Designing a minibinder against an anti-sigma factor antagonist: a walk through the candidates

Target, an anti-sigma factor antagonist from Eubacteriales (possibly one domain of it): MRYCHVRNRCLVIRLPGEIDHCQAEAIREECEIMFMKAIIQDVIFDFTAVNFMDSSGIGLILGRLRQVSPIGGNVYLFGGSPSMRKMWEMSGILGKVTVLDTVEEMKEVYE
Starting minibinder, 76 residues: SKEEYEKKQKENKKELYKLFLKFLKKEGIKLPDKKIEENFDKLIAFFEQKDDDKWDFYLDPENEDTLFQAMSNMLQ

Predicted structure:
């Protein structure tokens, strides 16, 4: 898998440098495969490499929220530049996700 | 099909506009008609990327609070 990796029922999505609707669709397809093949409770979006994202990146987050919220799972956003964090805020999703700032916090999710 | 997609988009836009007016009324926000249209156009631009995940999430009544938060953050 290019983007998606599973660790202890946690799906970690390592996002590419630019996310438009084409990239978002490719990532979404990998997510669907992983949800068919593994038990996934929580999802981490790793924004470390992201330089640009349009609103299709928000759609990726919302889609995973709909997949895990019914089973009590959570969606986490790791890293992210100030411009990425502003997009998260503008979309209204910060009350629905958990932002992780350190590797130690991220390890607590999948360990 | 293309026809089914276009029909779904038309219905989604109608529902979003109804929710936008509900938001303005709930918040006590008074805007001239021109400003209503300008802000709705911004909101529509956020959705018009062939992204069912956004439409399905924000139009779900369970997530109305998240939609209203987005409207609040986007309103000038």
């Amino acid at each position: 898998m290019r983007y998606c990796h599973v660790r202890n029922r946690c799906l970690v999505i390592r996002l590419p440098g630019e996310i438009d609707h084409c990239q978002a669709e490719a990532i979404r397809e990998e997510c669907e495969i992983m949800f068919m093949k593994a038990i996934i409770q929580d999802v981490i979006f790793d924004f470390t490499a992201v330089n640009f994202m349009d609103s299709s990146g928000i759609g990726l987050i919302l889609g995973r929220l709909r997949q895990v919220s019914p089973i009590g799972g959570n969606v986490y956003l790791f890293g992210g530049s100030p411009s990425m964090r502003k997009m998260w805020e503008m979309s209204g999703i910060l009350g629905k996700v958990t932002v992780l700032d350190t590797v130690e916090e991220m390890k607590e999710v999948y360990e | 099909s293309k026809e089914e997609y276009e029909k779904k988009q038309k219905e989604n836009k109608k529902e979003l506009y109804k929710l936008f007016l509900k938001f303005l009324k709930k918040e006590g926000i008074k805007l001239p008609d021109k400003k209503i249209e300008e802000n709705f156009d911004k909101l529509i631009a956020f959705f018009e990327q062939k992204d069912d995940d956004k439409w399905d999430f924000y139009l779900d009544p369970e997530n109305e609070d998240t939609l209203f938060q987005a409207m609040s953050n986007m309103l000038q």

Proteins of this target's class help release sigma factors by engaging the anti-sigma factors that hold them. Every structure and every effect on binding described here was computed by a structure prediction model, not measured.

The site was mostly helical. One part of it ran from target Ser55 to Arg66, with small residues (Ser55, Ser56, Gly59, Gly63) beside greasy ones (Ile58, Leu62, Leu65). Arg28, Arg64 and Arg66 supplied positive charge, and a second patch ran from Glu89 through Ser91 and Gly92 to Lys96. In the starting model, the binder met the first region with Phe46 and with helix 3, which carried Asp53, Lys54, Asp56, Phe57 and Tyr58. Its helix 4 lay over the second patch. The starting design was the first template, and each candidate was compared with the template of its moment.

1. The first candidate carried the mutations N63E and A70N. It was predicted to bind far worse, so the template stayed. Asn63, in a loop, had only brushed target Lys96, while Ala70, on helix 4, had packed against target Ser91. With both changes, no dependable placement on the target was predicted. Asparagine is bulkier and more polar than alanine, which may have suited that close contact poorly, but the pair was not separated.

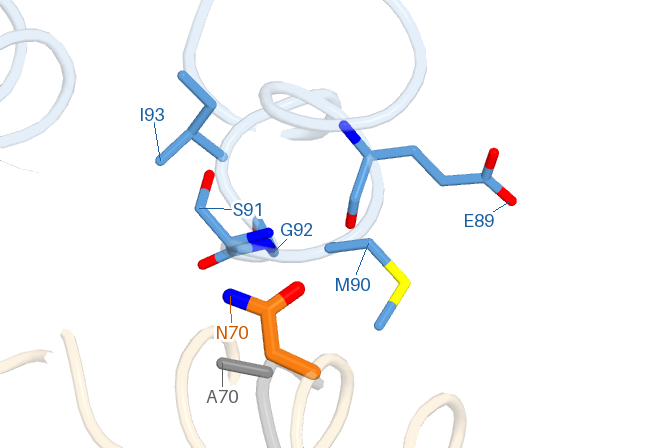
Close-up of A70N laid onto the earlier design's pose, with the old side chain in gray, the new one in orange and target residues Glu89, Met90, Ser91, Gly92 and Ile93 in blue. Here and below, any dashes link polar atoms that lie close in one sampled model; the text follows the consensus of the predictions, so the two can differ.

2. Next came F57Y with A70T. This candidate strongly underperformed in silico, and the template was kept. Tyr57, on helix 3, covered the same target residues as Phe57 had: Leu62, Leu65 and Arg66. Thr70 still packed on Ser91 and added a hydrogen bond to that residue's backbone, while binder Met74 lost its packing on target Met90. The contacts did not account for so large a drop.

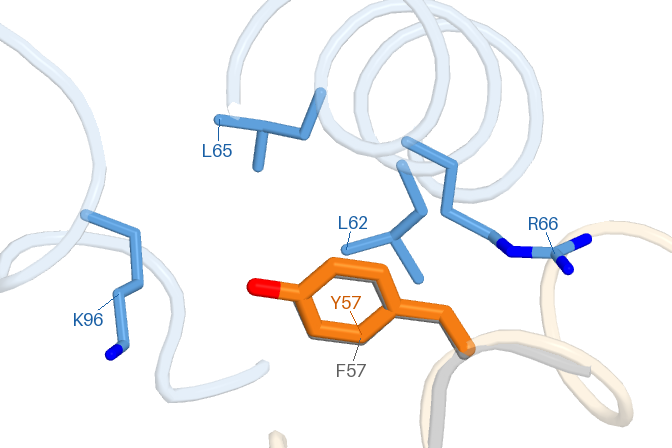
Close-up of F57Y, with target residues Leu62, Leu65, Arg66 and Lys96.

3. F57Y appeared again, now beside A70S. The modelled interaction was about as strong as the template's, and the template was retained. Tyr57 again packed on Leu62, Leu65 and Arg66. Ser70 kept its packing on target Ser91 and hydrogen-bonded to the backbone of Met90. Since this candidate differed from the previous one only at position 70, the comparison isolated that residue: alongside Tyr57, serine was predicted to be much better tolerated than threonine. Serine's smaller size may be the reason.

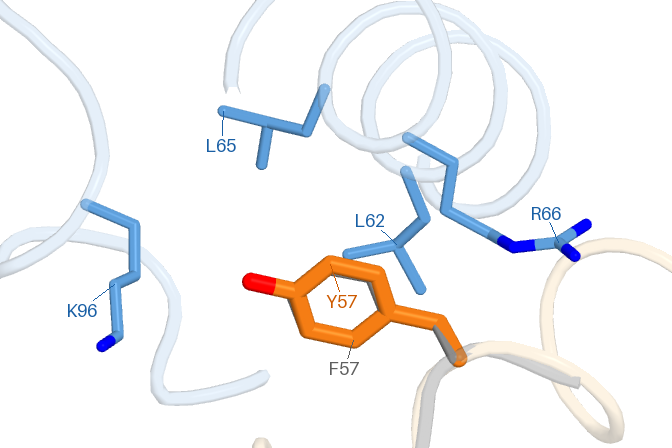
Close-up of F57Y in the candidate that also carried A70S, with target residues Leu62, Leu65, Arg66 and Lys96.

4. This candidate combined F46G and D53S. It was computed to be far less favorable, leaving the template in place. Phe46, on helix 2, had packed on target Ser55, Ile58 and Ser91, and its backbone had hydrogen-bonded to Ser55. Asp53, at helix 3, had formed salt bridges with Arg28 and Arg64. Glycine has no side chain to fill the greasy contact and serine has no charge to offer the arginines, so either loss could have contributed. No trustworthy pose remained to show which mattered more.

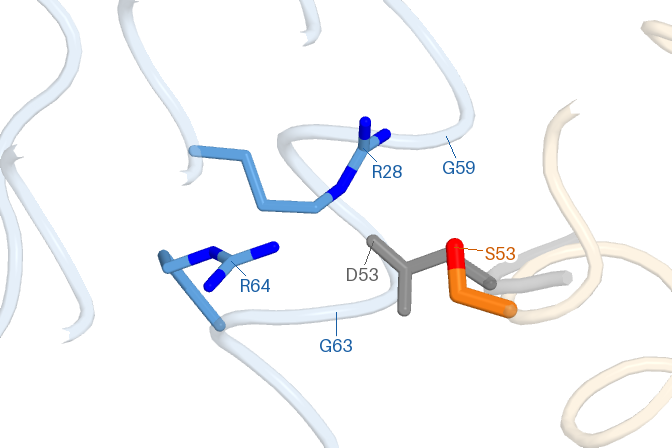
Close-up of D53S laid onto the earlier design's pose, with target residues Arg28, Gly59, Gly63 and Arg64.

5. Three mutations came together here: K50A, D51N and A70L. The candidate was expected to bind about as strongly as the template, which stayed. In the loop, Ala50 now packed on target His21, whereas Asn51 only grazed Arg28, where Asp51 had made a salt bridge. On helix 4, Leu70 still packed on Ser91. Nearby, Asn73 gained a hydrogen bond to the backbone of Met90 as Met74 lost its packing there. These gains and losses may have offset one another.

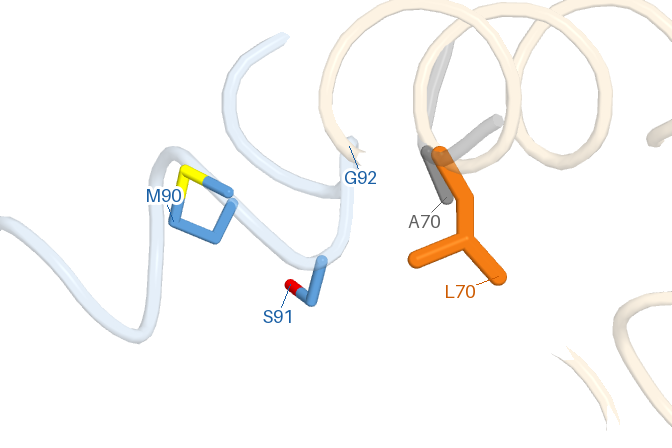
Close-up of A70L, with target residues Met90, Ser91 and Gly92.

6. The mutations were D56G, F57L and Q69R. The modelled interaction became far weaker, and the template did not change. Asp56 had paired with target Arg66, Phe57 had covered Leu62, Leu65 and Arg66, and Gln69 had packed on Gly92. The changed binder was given no reliable pose. Removing the negative charge opposite Arg66 was a plausible contributor, though the three changes could not be told apart.

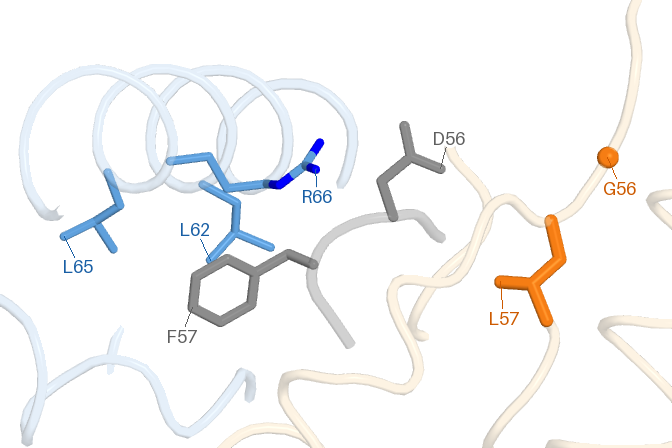
Close-up of F57L and D56G laid onto the earlier design's pose, with target residues Leu62, Leu65 and Arg66.

7. F46R, Y58I and E62W were introduced together. This candidate was predicted to bind far worse, and the template carried on. Phe46 had sat against Ser55, Ile58 and Ser91. Tyr58 had packed on Leu62 and hydrogen-bonded to the backbone of Ser91, a bond isoleucine's side chain cannot make. Glu62 had made only slight contact with Lys96. Confidence in the pose was lost, so the blame could not be divided.

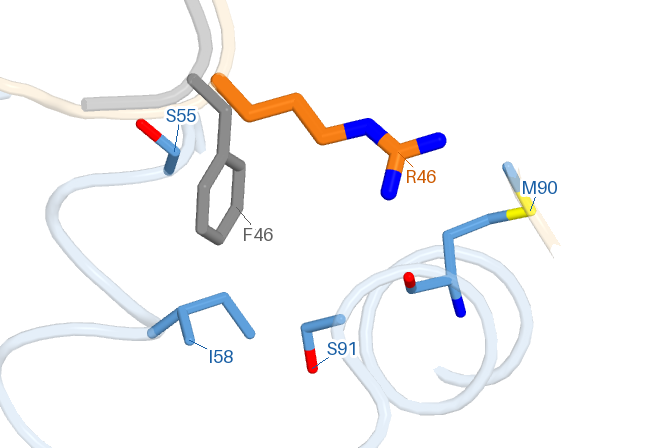
Close-up of F46R laid onto the earlier design's pose, with target residues Ser55, Ile58, Met90 and Ser91.

8. The next set was D53E, F57Y and T66V. It outperformed the template in silico, and all three mutations were carried forward. Glu53 kept the salt bridges to Arg28 and Arg64 and also packed on Arg28. Tyr57 held the same contacts as Phe57. On helix 4, Thr66 had only skimmed the second patch, while Val66 packed on Gly92, Ile93 and Lys96. Valine's less polar side chain may have suited that surface better, but the gain belonged to the set, not to any one member.

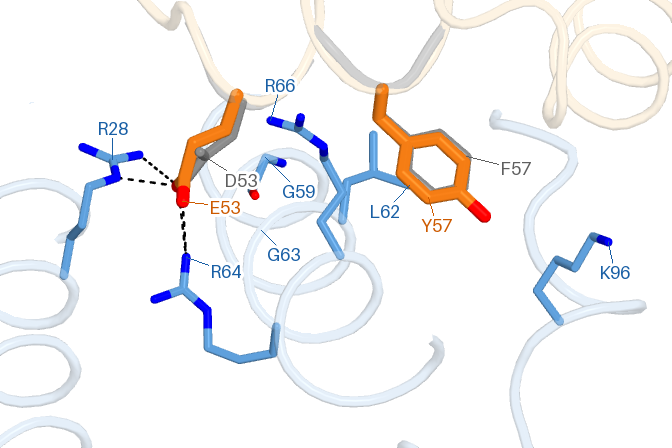
Close-up of D53E and F57Y, with target residues Arg28, Gly59, Leu62, Gly63, Arg64, Arg66 and Lys96.

9. On the new template, K50L was paired with Y57R. The candidate was expected to be a far weaker binder, so neither mutation was kept. Lys50 had barely met target His21, but Tyr57 had packed on Leu62, Leu65 and Arg66. An arginine there would bring positive charge close to Arg66, a likely source of repulsion. No convincing pose was obtained with which to check this.

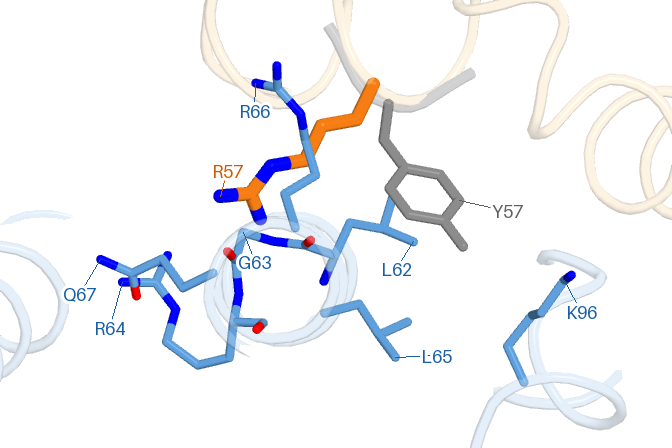
Close-up of Y57R laid onto the earlier design's pose, with target residues Leu62, Gly63, Arg64, Leu65, Arg66, Gln67 and Lys96.

10. Here K54Y and V66Y were tested as a pair. The result was computed to be far less favorable, and the template stood. Lys54, on helix 3, had hydrogen-bonded to target Ser55, and Val66 had packed on Gly92, Ile93 and Lys96. Two larger aromatic side chains may have been too bulky for these places, but the model gave no firm placement and the pair was never split.

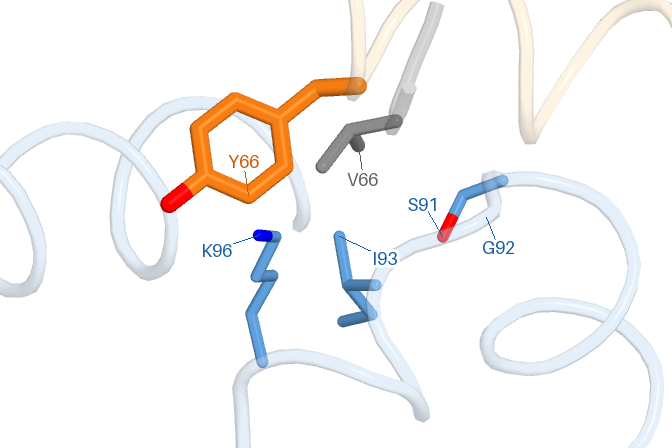
Close-up of V66Y, with target residues Ser91, Gly92, Ile93 and Lys96.

11. E48S was combined with A70L. This candidate was predicted to bind better, and both mutations entered the template. Ser48, in the loop, came only marginally near His21, where Glu48 had made no steady contact. Leu70 packed on Ser91 as Ala70 had, and Asn73 gained a hydrogen bond to the backbone of Met90. That extra bond may have helped. It had also accompanied A70L in the fifth candidate, however, without an overall gain, so the contacts left part of the result unexplained.

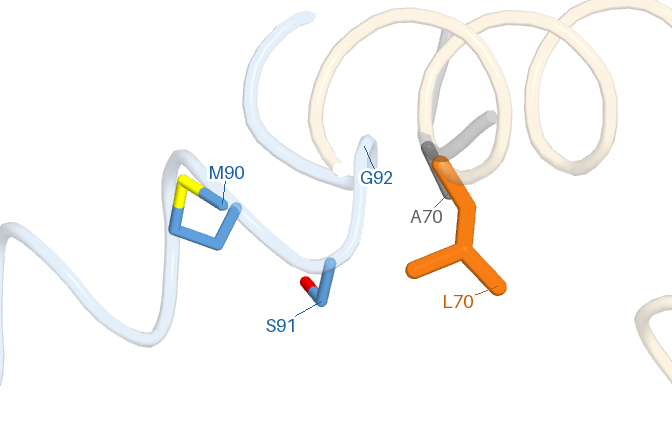
Close-up of A70L, with target residues Met90, Ser91 and Gly92.

12. The mutations K8R, Q49S and D51N followed. The modelled interaction was essentially unchanged, and the template was not replaced. Positions 8 and 49 had no steady target contact before or after. Asn51 lacked the charge to keep the salt bridge with Arg28, and Glu53 also lost its own bridge to that arginine. The prediction evidently tolerated these losses within this set.

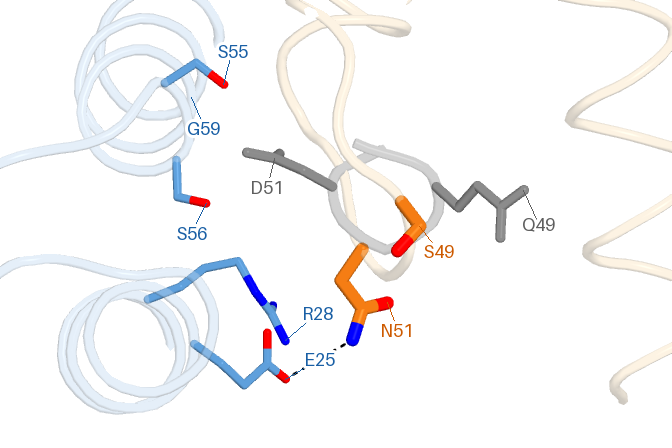
Close-up of D51N and Q49S, with target residues Glu25, Arg28, Ser55, Ser56 and Gly59.

13. K54A came with F68Y. The pair underperformed in silico, plainly though not drastically, and the template remained. Lys54 had hydrogen-bonded to Ser55 and packed on Ser55 and Gly59, whereas Ala54 made only faint contact with Gly59 and Leu62. Position 68 touched nothing steadily in either version, and Asp56 lost its packing on Arg66. Alanine's short, nonpolar side chain cannot replace the lysine's hydrogen bond, which probably counted against it.

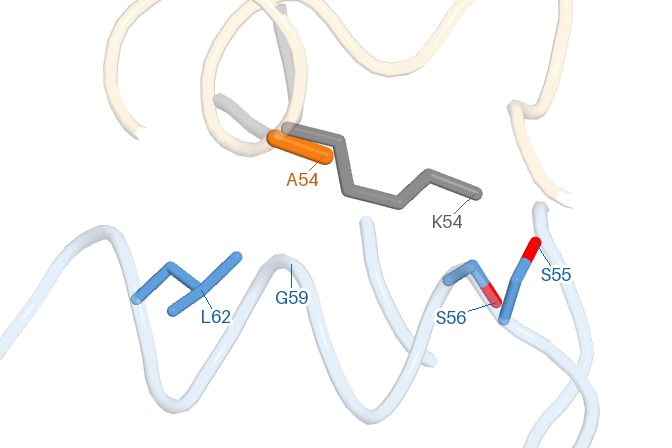
Close-up of K54A, with target residues Ser55, Ser56, Gly59 and Leu62.

14. A45K and D51N were then combined. The candidate was expected to be neither stronger nor weaker to any clear degree, and the template was left alone. Position 45, on helix 2, had no steady contact with the target in either form. Asn51 lost the salt bridge with Arg28, and Glu53 again lost its bridge to the same residue. As before, the missing charge pairs had little net effect on the prediction.

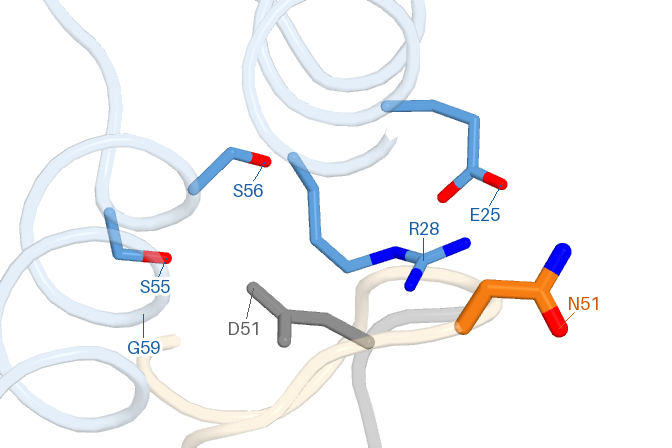
Close-up of D51N, with target residues Glu25, Arg28, Ser55, Ser56 and Gly59.

15. This set held D51S, E53K and L70N. It was predicted to bind far worse, and the template was unchanged. Glu53 had bridged Arg28 and Arg64, despite lying near the like-charged target Glu32. Lysine would put positive charge beside those arginines, so repulsion is a reasonable suspect. Leu70's packing on Ser91 was also altered, and without a credible pose the three effects stayed entangled.

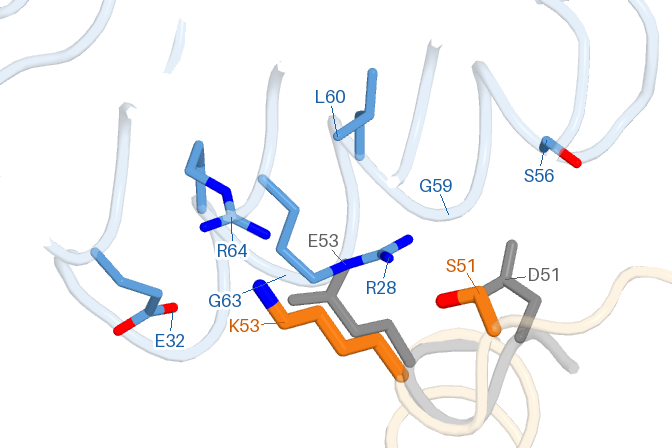
Close-up of E53K and D51S laid onto the earlier design's pose, with target residues Arg28, Glu32, Ser56, Gly59, Leu60, Gly63 and Arg64.

16. K50A and M74F were made together. The candidate was computed to be much less favorable, so the template held. Lys50 had packed on target His21, while Met74, on helix 4, had no steady target contact. No confident arrangement emerged. K50A had been tolerated in the fifth candidate, in different company, and the known contacts did not explain the size of this fall.

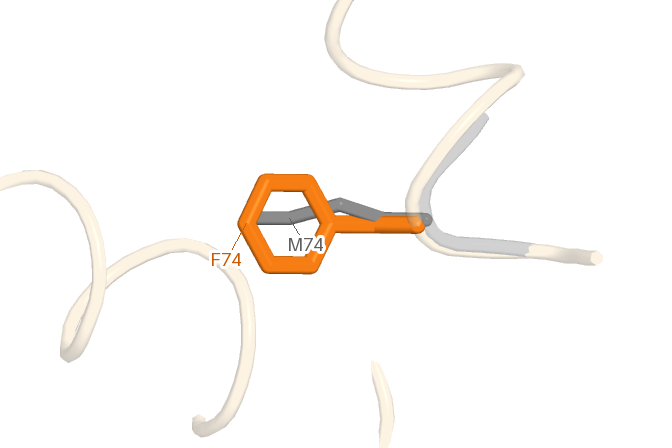
Close-up of M74F laid onto the earlier design's pose, with no target residue close enough to be drawn.

17. The mutations were E53D and D65S. The modelled interaction stayed about level with the template's, which was kept. Asp53 preserved the salt bridges with Arg28 and Arg64 and the packing on Gly59 and Gly63, though not the packing on Arg28. Ser65, on helix 4, lost Asp65's salt bridge with Lys96. Keeping a negative charge at position 53 may have helped the candidate hold its level.

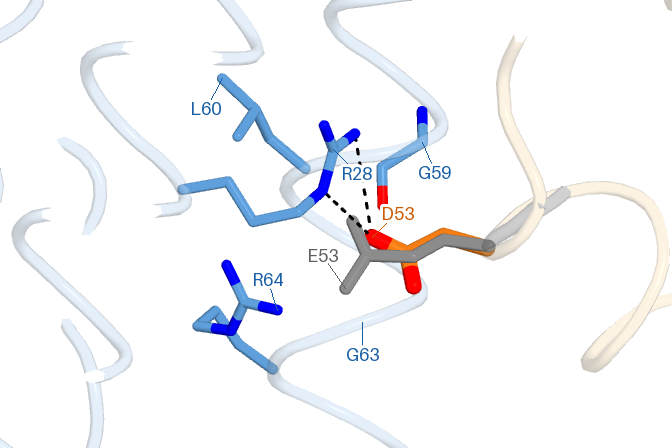
Close-up of E53D, with target residues Arg28, Gly59, Leu60, Gly63 and Arg64.

The best design overall was therefore the template from the eleventh candidate, with D53E, F57Y, T66V, E48S and A70L. It was predicted to bind better than the starting design.

Final design: SKEEYEKKQKENKKELYKLFLKFLKKEGIKLPDKKIEENFDKLIAFFSQKDDEKWDYYLDPENEDVLFQLMSNMLQ

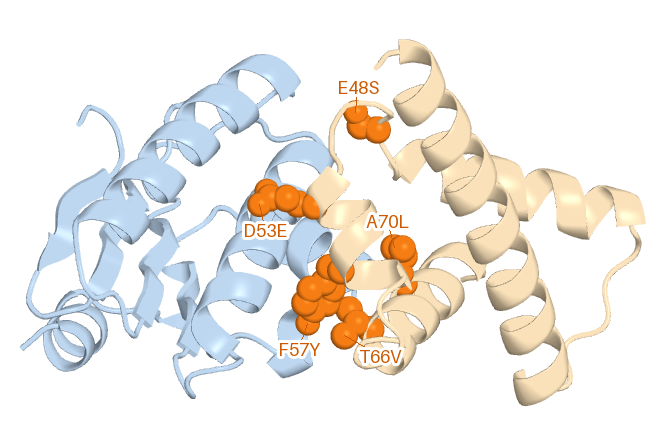
The whole final complex, with the target in pale blue, the binder in pale orange and the side chains that differ from the start as orange spheres.

What, then, did this target want from a binder? The predictions favored a negative charge at position 53, facing Arg28 and Arg64. Aspartate and glutamate both served, while the sets containing serine or lysine there fell far behind. Position 57 called for an aromatic side chain over Leu62, Leu65 and Arg66: phenylalanine and tyrosine were both accepted, whereas leucine and arginine appeared only in failing sets.

At position 70, against Ser91, alanine, serine and leucine were tolerated. Threonine did much worse than serine in the one direct comparison, and asparagine occurred only in poor sets. Position 66 favored a compact, nonpolar side chain such as valine, with tyrosine a doubtful choice. Lysine looked worth keeping at position 54, near Ser55.

Phe46, Asp56 and Tyr58 also carried modelled contacts, and every set that altered them scored far worse, though always with other changes present. The charges at positions 51 and 65 seemed more expendable: asparagine at 51 was repeatedly neutral, and serine at 65 was neutral in its single trial. The predictions thus advise keeping acids opposite the arginines and aromatics over the leucines, and avoiding added positive charge or unneeded bulk in the close contacts.